Student: An exposed leucine on a target helix sits in the middle of this site. The target is a ShKT domain-containing protein from unclassified Deltaproteobacteria, possibly just one domain of it, and the design is an 85-residue minibinder.

Target sequence: MLLGGSQKSAEQVVVSERSKIHGIAQSLGLSDGTAAMVSGATRHSCLETCQLKDDLCRSSDTICDIAKQHHDAEFSDTCLWASTLCTEAKDSCRRCEP

Starting binder: SEEEEKKRVISEAVEKISKMSEEEAKETLDKLSEKSPLIKKYRDRAEKIGVAESPEELASLVVRNAILSKEEKEGISVTEEVILN

Predicted complex (target, then binder):
């Protein structure tokens, strides 16, 4: 996975990956627990749920790799936020499996 | 408002943490973790990831995330008790 080399490039990647995570989290109804689950949450098959978990956690890993490379408080905040959602997505996938 | 209270608590806590020694920040994190499963969860996760470079940075990161989480009342309450009192 390519990491942002400059501060500006890293910011652009983090913004993009955060947006993806936000969309997936809303679709899965994850822990930011907003009533917007209703507007963004959809029914998913188990396969879809676990595929979305993979996508979300991949984005989370990208943000956290960037946060470790760049000493930046906002990246670190975003990494912890993303990692928390990845854990919740993993739980959703696990609960979906028989 | 609730948003103003969150901002106040975060701002005051981060300022106090920034003035702590490394050892004071570690003790504060230990106290927070002992009193709050929410704090312990965020601390454990942040430590596993390795994003904080100092105990002060770790404490600030964890407090901010806890207060901005769904469990904000727990985050605010424990932060006021341990750090702001």
């Amino acid at each position: 996975m390519l990491l942002g080399g400059s501060q500006k490039s890293a910011e652009q990647v983090v913004v993009s990956e955060r947006s993806k995570i936000h969309g997936i989290a809303q679709s899965l109804g994850l822990s930011d627990g907003t009533a917007a689950m209703v507007s963004g949450a959809t029914r998913h098959s188990c396969l879809e749920t676990c595929q979305l978990k993979d996508d979300l956690c991949r984005s989370s890993d990208t943000i956290c790799d960037i946060a470790k490379q760049h000493h930046d408080a906002e990246f670190s905040d975003t990494c912890l936020w993303a990692s928390t959602l990845c854990t919740e997505a993993k739980d959703s996938c696990r609960r979906c499996e028989p | 408002s609730e948003e103003e209270e969150k901002k106040r608590v975060i701002s005051e806590a981060v300022e106090k943490i920034s003035k702590m020694s490394e050892e004071e920040a570690k003790e504060t994190l230990d106290k927070l973790s002992e009193k709050s499963p929410l704090i312990k969860k965020y601390r454990d996760r942040a430590e596993k990831i390795g994003v904080a470079e100092s105990p002060e940075e770790l404490a600030s990161l964890v407090v901010r995330n806890a207060i901005l989480s769904k469990e904000e009342k727990e985050g605010i309450s424990v932060t006021e008790e341990v750090i702001l009192n």

How do the two meet?

Tutor: The structures and all effects on binding come from computer predictions, not from experiments. That leucine is the target's L80. Around it lie the binder's Y42, R45 and A46 from helix 3, and L61 and N65 from helix 4, while binder loops reach the edges of the site.

Student: The first step is L61W. The binder's L61 rests against the target's S76, D77 and L80. What happens?

Tutor: The swap is computed to be unfavorable, and the binder can no longer be placed reliably on the target. Tryptophan is probably too bulky for the space leucine fills. The starting design stays.

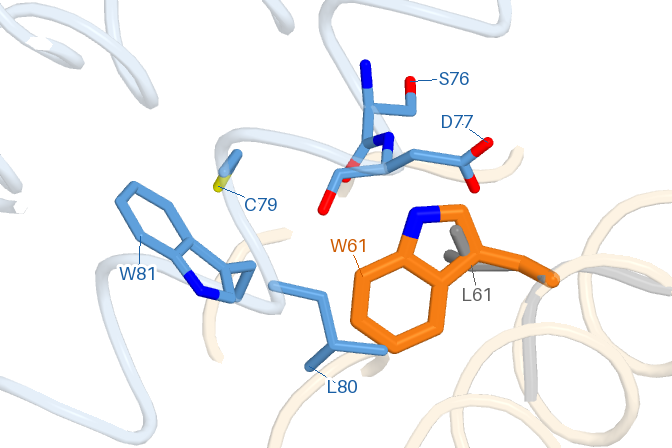
L61W laid onto the earlier design's pose, with the old side chain gray, the new one orange, and target residues S76, D77, C79, L80 and W81 blue. Each close-up shows one of several predicted models, with close polar atoms joined by dashes; the text counts only contacts that most of the models share.

Student: What about E53S? That binder loop glutamate touches the target's H71 and hydrogen bonds to it.

Tutor: It is computed to be about neutral, so E53 stays. Serine makes no lasting contact, and the binder's K70 shifts from the target's G33 to S31. The bond to H71 seems to add little, perhaps because water competes for it.

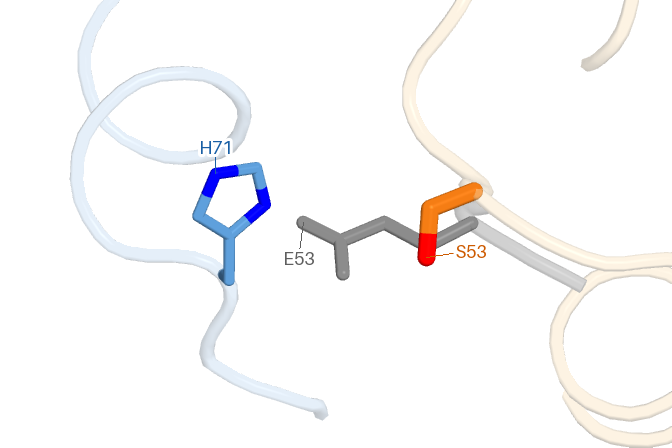
E53S beside the target's H71.

Student: Next, R45L comes with I49P, both in binder helix 3. R45 touches the target's L80, S83 and T84, hydrogen bonding to T84. I49 lies against the target's C64 and C79, with a backbone hydrogen bond to K68.

Tutor: The pair is computed to be unfavorable and is dropped. No dependable arrangement of the complex emerges. Proline lacks the backbone amide hydrogen and may distort the helix, but the two swaps cannot be judged separately.

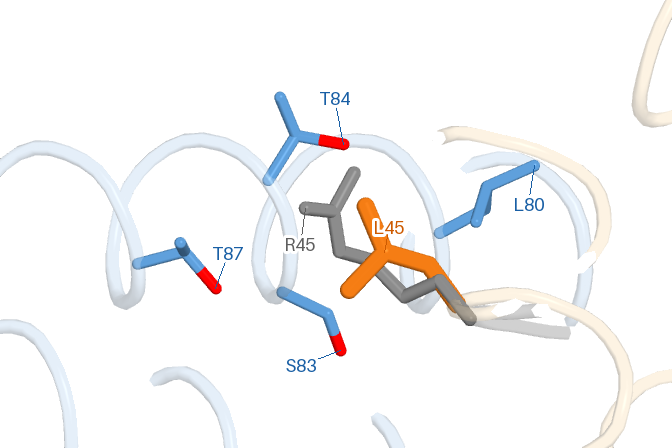
R45L with the target's L80, S83, T84 and T87.

Student: How does N65Q fare? The asparagine, on binder helix 4, touches the target's L80.

Tutor: This one is computed to be favorable and becomes the best design so far. Glutamine keeps L80 and also reaches the target's W81, while the binder's K70 stops resting on G33. The extra methylene likely carries the same neutral amide far enough to meet the indole ring.

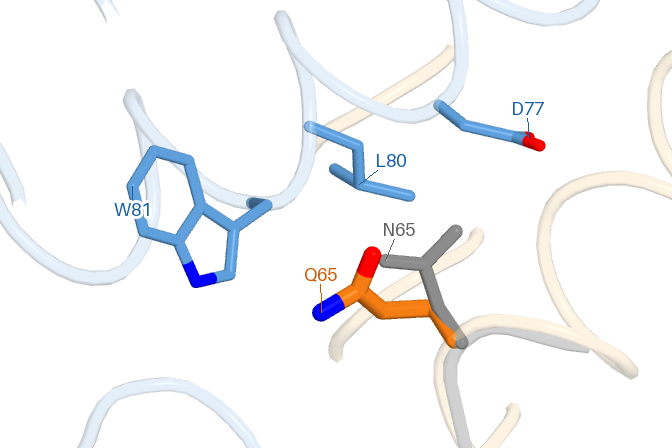
N65Q with the target's D77, L80 and W81.

Student: From there, take Q65W with K70L. Q65 touches L80 and W81, and the binder's loop residue K70 now lies against the target's S31.

Tutor: Together they are computed to be strongly unfavorable, leaving the binder's position uncertain. Tryptophan may crowd the target's W81, and leucine may suit the polar target loop poorly, but either could be responsible. Neither is kept.

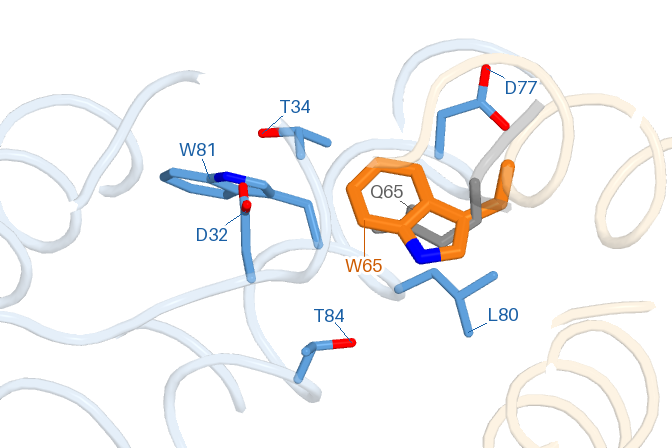
Q65W with the target's D32, T34, D77, L80, W81 and T84.

Student: And Q65E alone, replacing the same glutamine against L80 and W81?

Tutor: That is computed to be strongly unfavorable, with no trustworthy placement, so Q65 remains. Glutamate has nearly the shape of glutamine, which points to charge as the cause. A carboxylate would probably lose water beside those hydrophobic side chains and be repelled by the target's nearby D77.

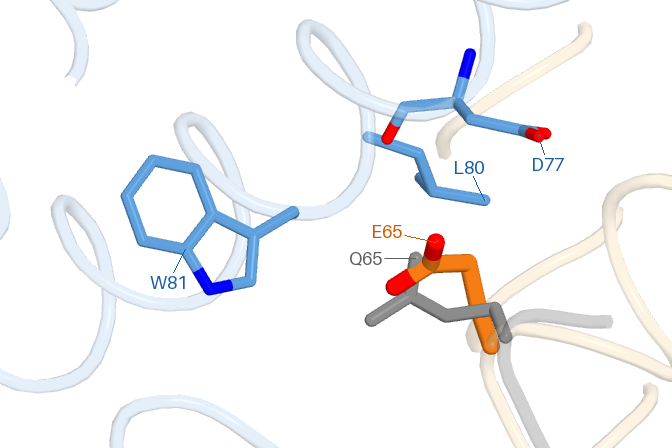
Q65E with the target's D77, L80 and W81.

Student: The next step is R45T. The binder's arginine lies across the target's L80, S83 and T84 and hydrogen bonds to T84.

Tutor: The swap is computed to be favorable, and T45 joins Q65 in the best design so far. Threonine keeps L80 and S83 but gives up T84, and the binder's I49 trades the target's C64 for S83. A compact side chain may let the helix settle more comfortably, with less flexibility to lose than arginine.

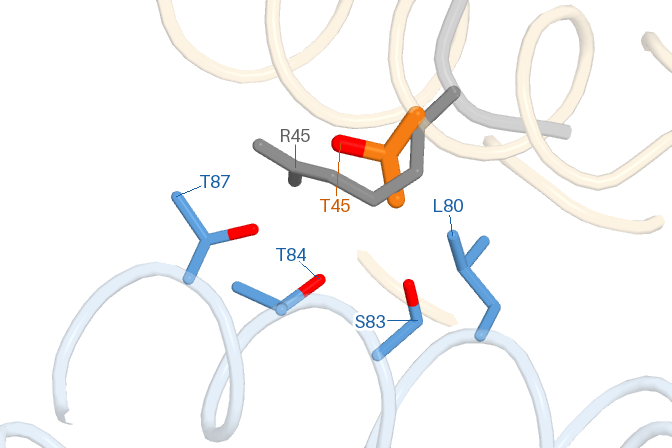
R45T with the target's L80, S83, T84 and T87.

Student: What of T45W with K70S? T45 touches L80 and S83, and K70 at this point both touches the target's S31 and hydrogen bonds to it.

Tutor: They are computed to be strongly unfavorable and are discarded. The complex has no reliable geometry. A large rigid ring at position 45 could hold the helices apart, and serine may be too short to reach S31, though this step isolates neither effect.

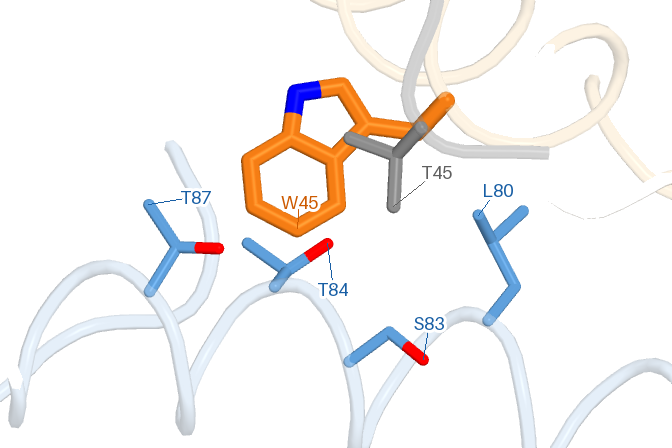
T45W with the target's L80, S83, T84 and T87.

Student: Then comes V51S, in a binder loop. The valine sits against the target's S76 and C79.

Tutor: It is computed to be strongly unfavorable, and the binder finds no clear seat. Valine probably covers a small nonpolar patch around C79, which a smaller, polar serine cannot do. V51 stays, a reminder that a loop residue can matter as much as a helical one.

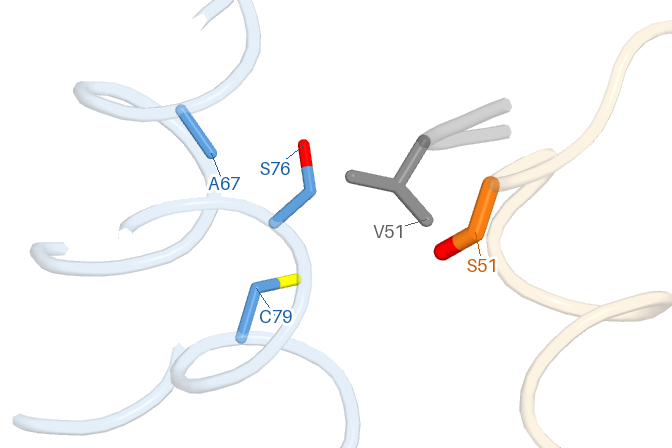
V51S with the target's A67, S76 and C79.

Student: How about K41E in binder helix 3 with E57I in helix 4? K41 only grazes the target's T84, and E57 just brushes S76.

Tutor: The combination is computed to be strongly unfavorable, with no convincing placement, and is dropped. Those faint contacts don't explain so large an effect. Altered charge or stability of the binder is possible, but that is a guess.

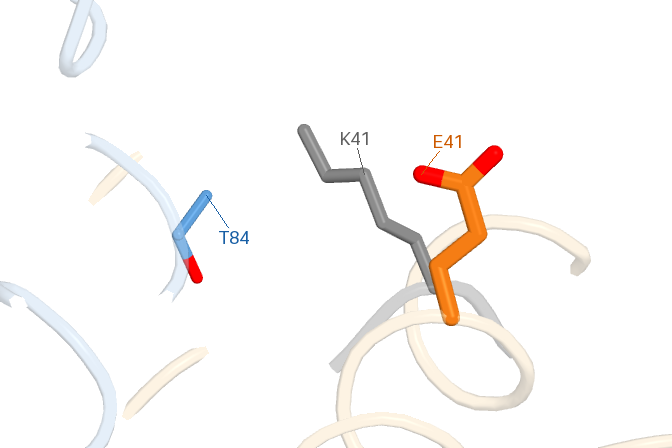
K41E beside the target's T84.

Student: Next is A46L. This alanine on binder helix 3 touches the target's L80.

Tutor: The change is computed to be strongly unfavorable, and how the partners meet becomes unclear. Alanine's methyl group likely fills all the room available, so a leucine would push L80 away despite being more hydrophobic. A46 is retained.

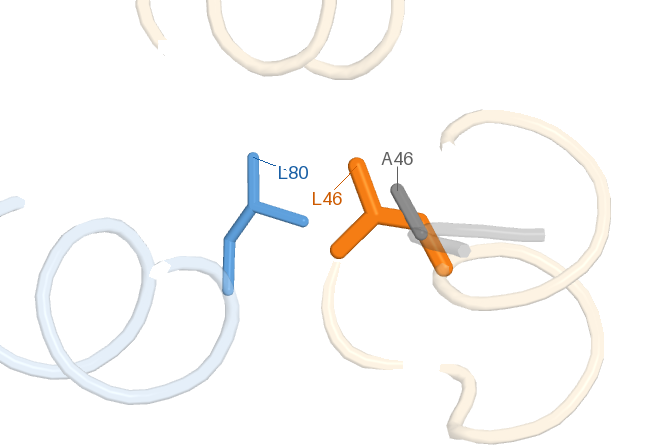
A46L beside the target's L80.

Student: What does Q65M do alongside K70E? Q65 still touches L80 and W81, and K70 still hydrogen bonds to S31.

Tutor: The pair is computed to be unfavorable and is not carried forward. Methionine touches the target's D77, L80 and W81, while E70 merely skims T34. The binder's Y42 also loses a contact with T84, and I49 loses C79. The cost could lie in the missing amide, the lost S31 bond or the shifted packing.

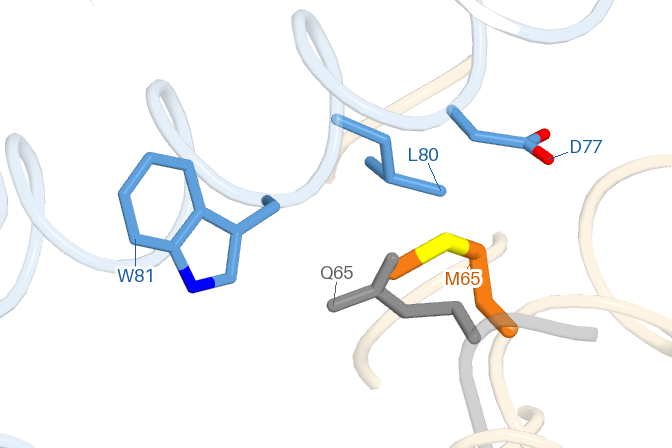
Q65M with the target's D77, L80 and W81.

Student: And A46Y, at the binder alanine that faces L80?

Tutor: Tyrosine there is computed to be strongly unfavorable, without a credible docked arrangement. Both an aliphatic and an aromatic replacement fare badly, which supports size as the problem. Alanine stays.

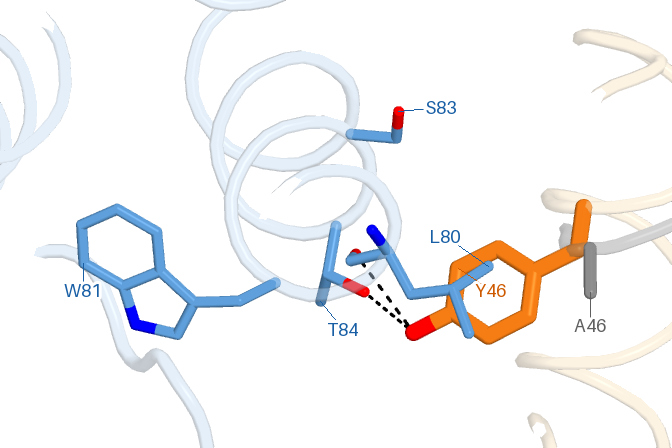
A46Y with the target's L80, W81, S83 and T84.

Student: The next swap is Y42P, in binder helix 3. In the best design so far, the tyrosine lies on the target's L80 and T84.

Tutor: It is computed to be unfavorable and is set aside. Proline hardly reaches L80, the binder's T45 and I49 both lose S83, and Q65 loses W81. Such scattered losses suggest that proline disturbs the helix as well as removing the ring.

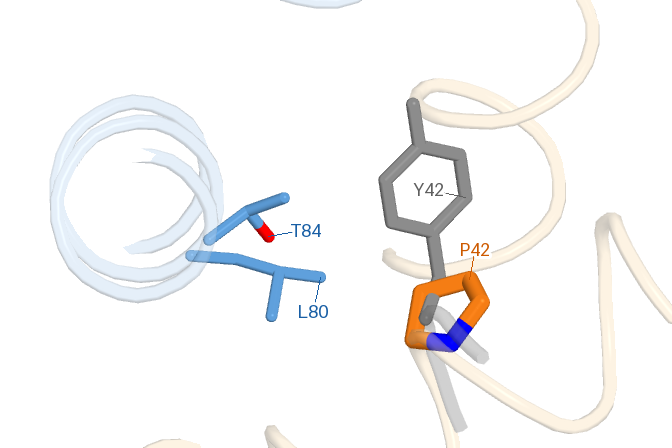
Y42P with the target's L80 and T84.

Student: L61W now appears in the design carrying T45 and Q65. The leucine still touches the target's S76, D77 and L80.

Tutor: Here it is computed to be strongly unfavorable, again with no dependable placement. The changes elsewhere have apparently opened no room for tryptophan, and L61 is kept.

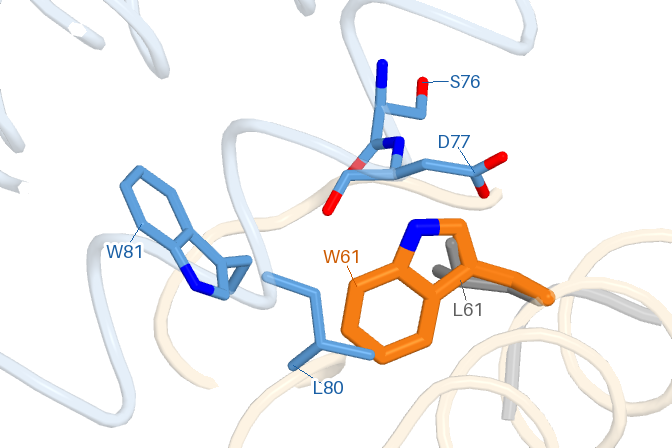
L61W laid onto the earlier design's pose, with the target's S76, D77, L80 and W81.

Student: What about Y42V, replacing the binder tyrosine that covers L80 and T84?

Tutor: Valine is computed to be unfavorable, so Y42 stays. It holds L80 but not T84, although the binder's V51 gains the target's K68. Like proline, valine is much shorter than tyrosine, so lost reach may contribute to both results.

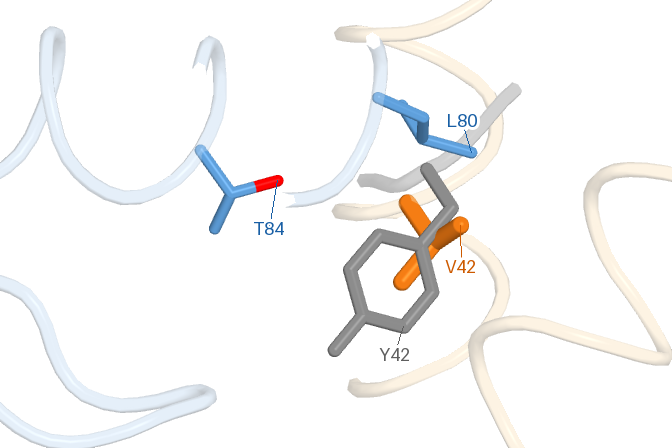
Y42V with the target's L80 and T84.

Student: Another step combines T45I with E71R. T45 touches L80 and S83, while E71, in a binder loop, has no lasting contact with the target.

Tutor: This pair is computed to be favorable, and both enter the best design so far. Isoleucine touches the target's L80, S83 and T84, and R71 reaches T34. Isoleucine keeps threonine's branched shape with more nonpolar surface, while arginine may suit a target loop that carries the acidic D32. Either or both could supply the gain.

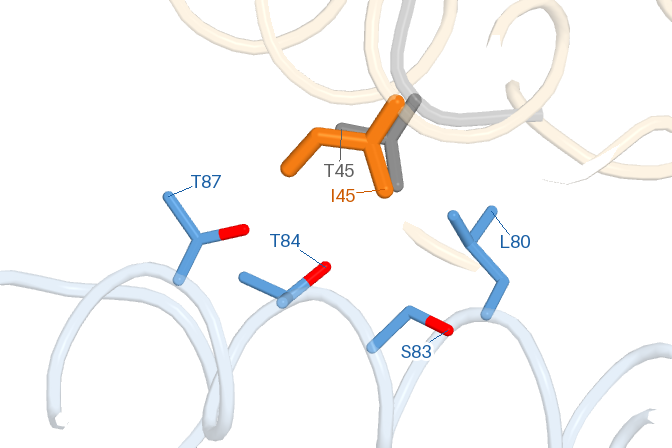
T45I with the target's L80, S83, T84 and T87.

Student: And K48E? That lysine on binder helix 3 makes no persistent contact with the target.

Tutor: It is computed to be about neutral, and K48 remains. Glutamate doesn't engage the target either, so the position probably faces solvent, where either charge is tolerated.

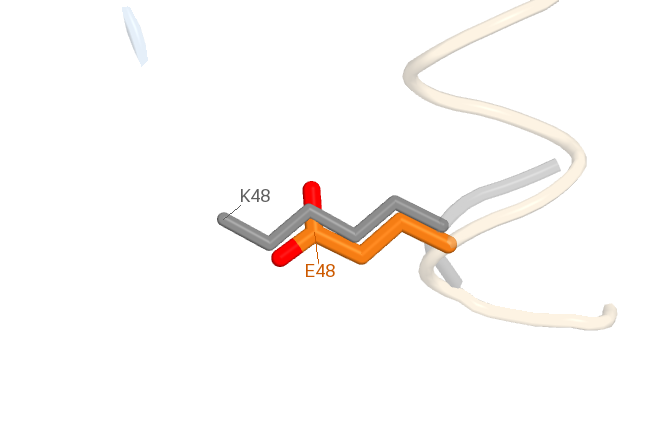
K48E, with no target residue close enough to be drawn.

Student: Which design comes out best overall?

Tutor: The one carrying R45I, N65Q and E71R relative to the start. Taken together, these changes are computed to be strongly favorable, and the interface is predicted with confidence.

Final binder: SEEEEKKRVISEAVEKISKMSEEEAKETLDKLSEKSPLIKKYRDIAEKIGVAESPEELASLVVRQAILSKREKEGISVTEEVILN

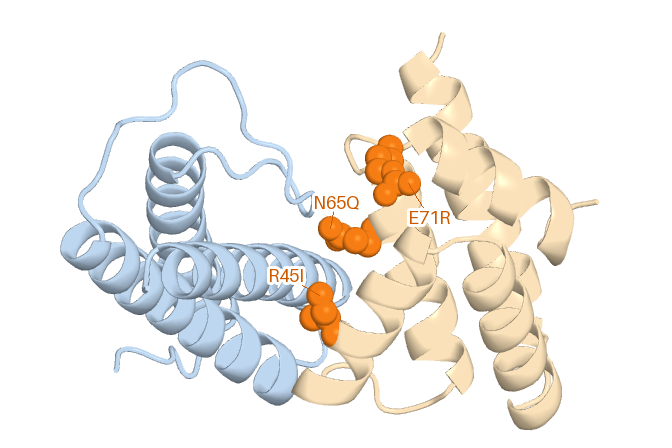
The whole final complex, with the target pale blue, the binder pale orange, and side chains that differ from the start as orange spheres.

Student: So what does this target want from a binder?

Tutor: The predictions favor a close fit around the target's L80. On the binder, that means a small alanine at 46, leucine at 61, a compact branched residue such as isoleucine or threonine at 45, and a neutral glutamine at 65 that reaches the target's W81. Tyrosine is preferred to valine or proline at 42, although it is not among the final design's clear contacts. The binder's V51 and I49 give nonpolar cover to the target's C79.

Around that core, the final model has salt bridges from the binder's R64 and K41 to the target's D77 and E88, respectively, while the binder's K70 and R71 meet the target's S31 and T34. None of these is tested by a single swap. Binder positions 48 and 53 appear more forgiving.

The predictions argue against extra bulk at 46 or 61, negative charge at 65, a small polar residue at 51, and proline in helix 3. Tryptophan at 45 or 65 is also suspect, though that evidence comes only from paired swaps.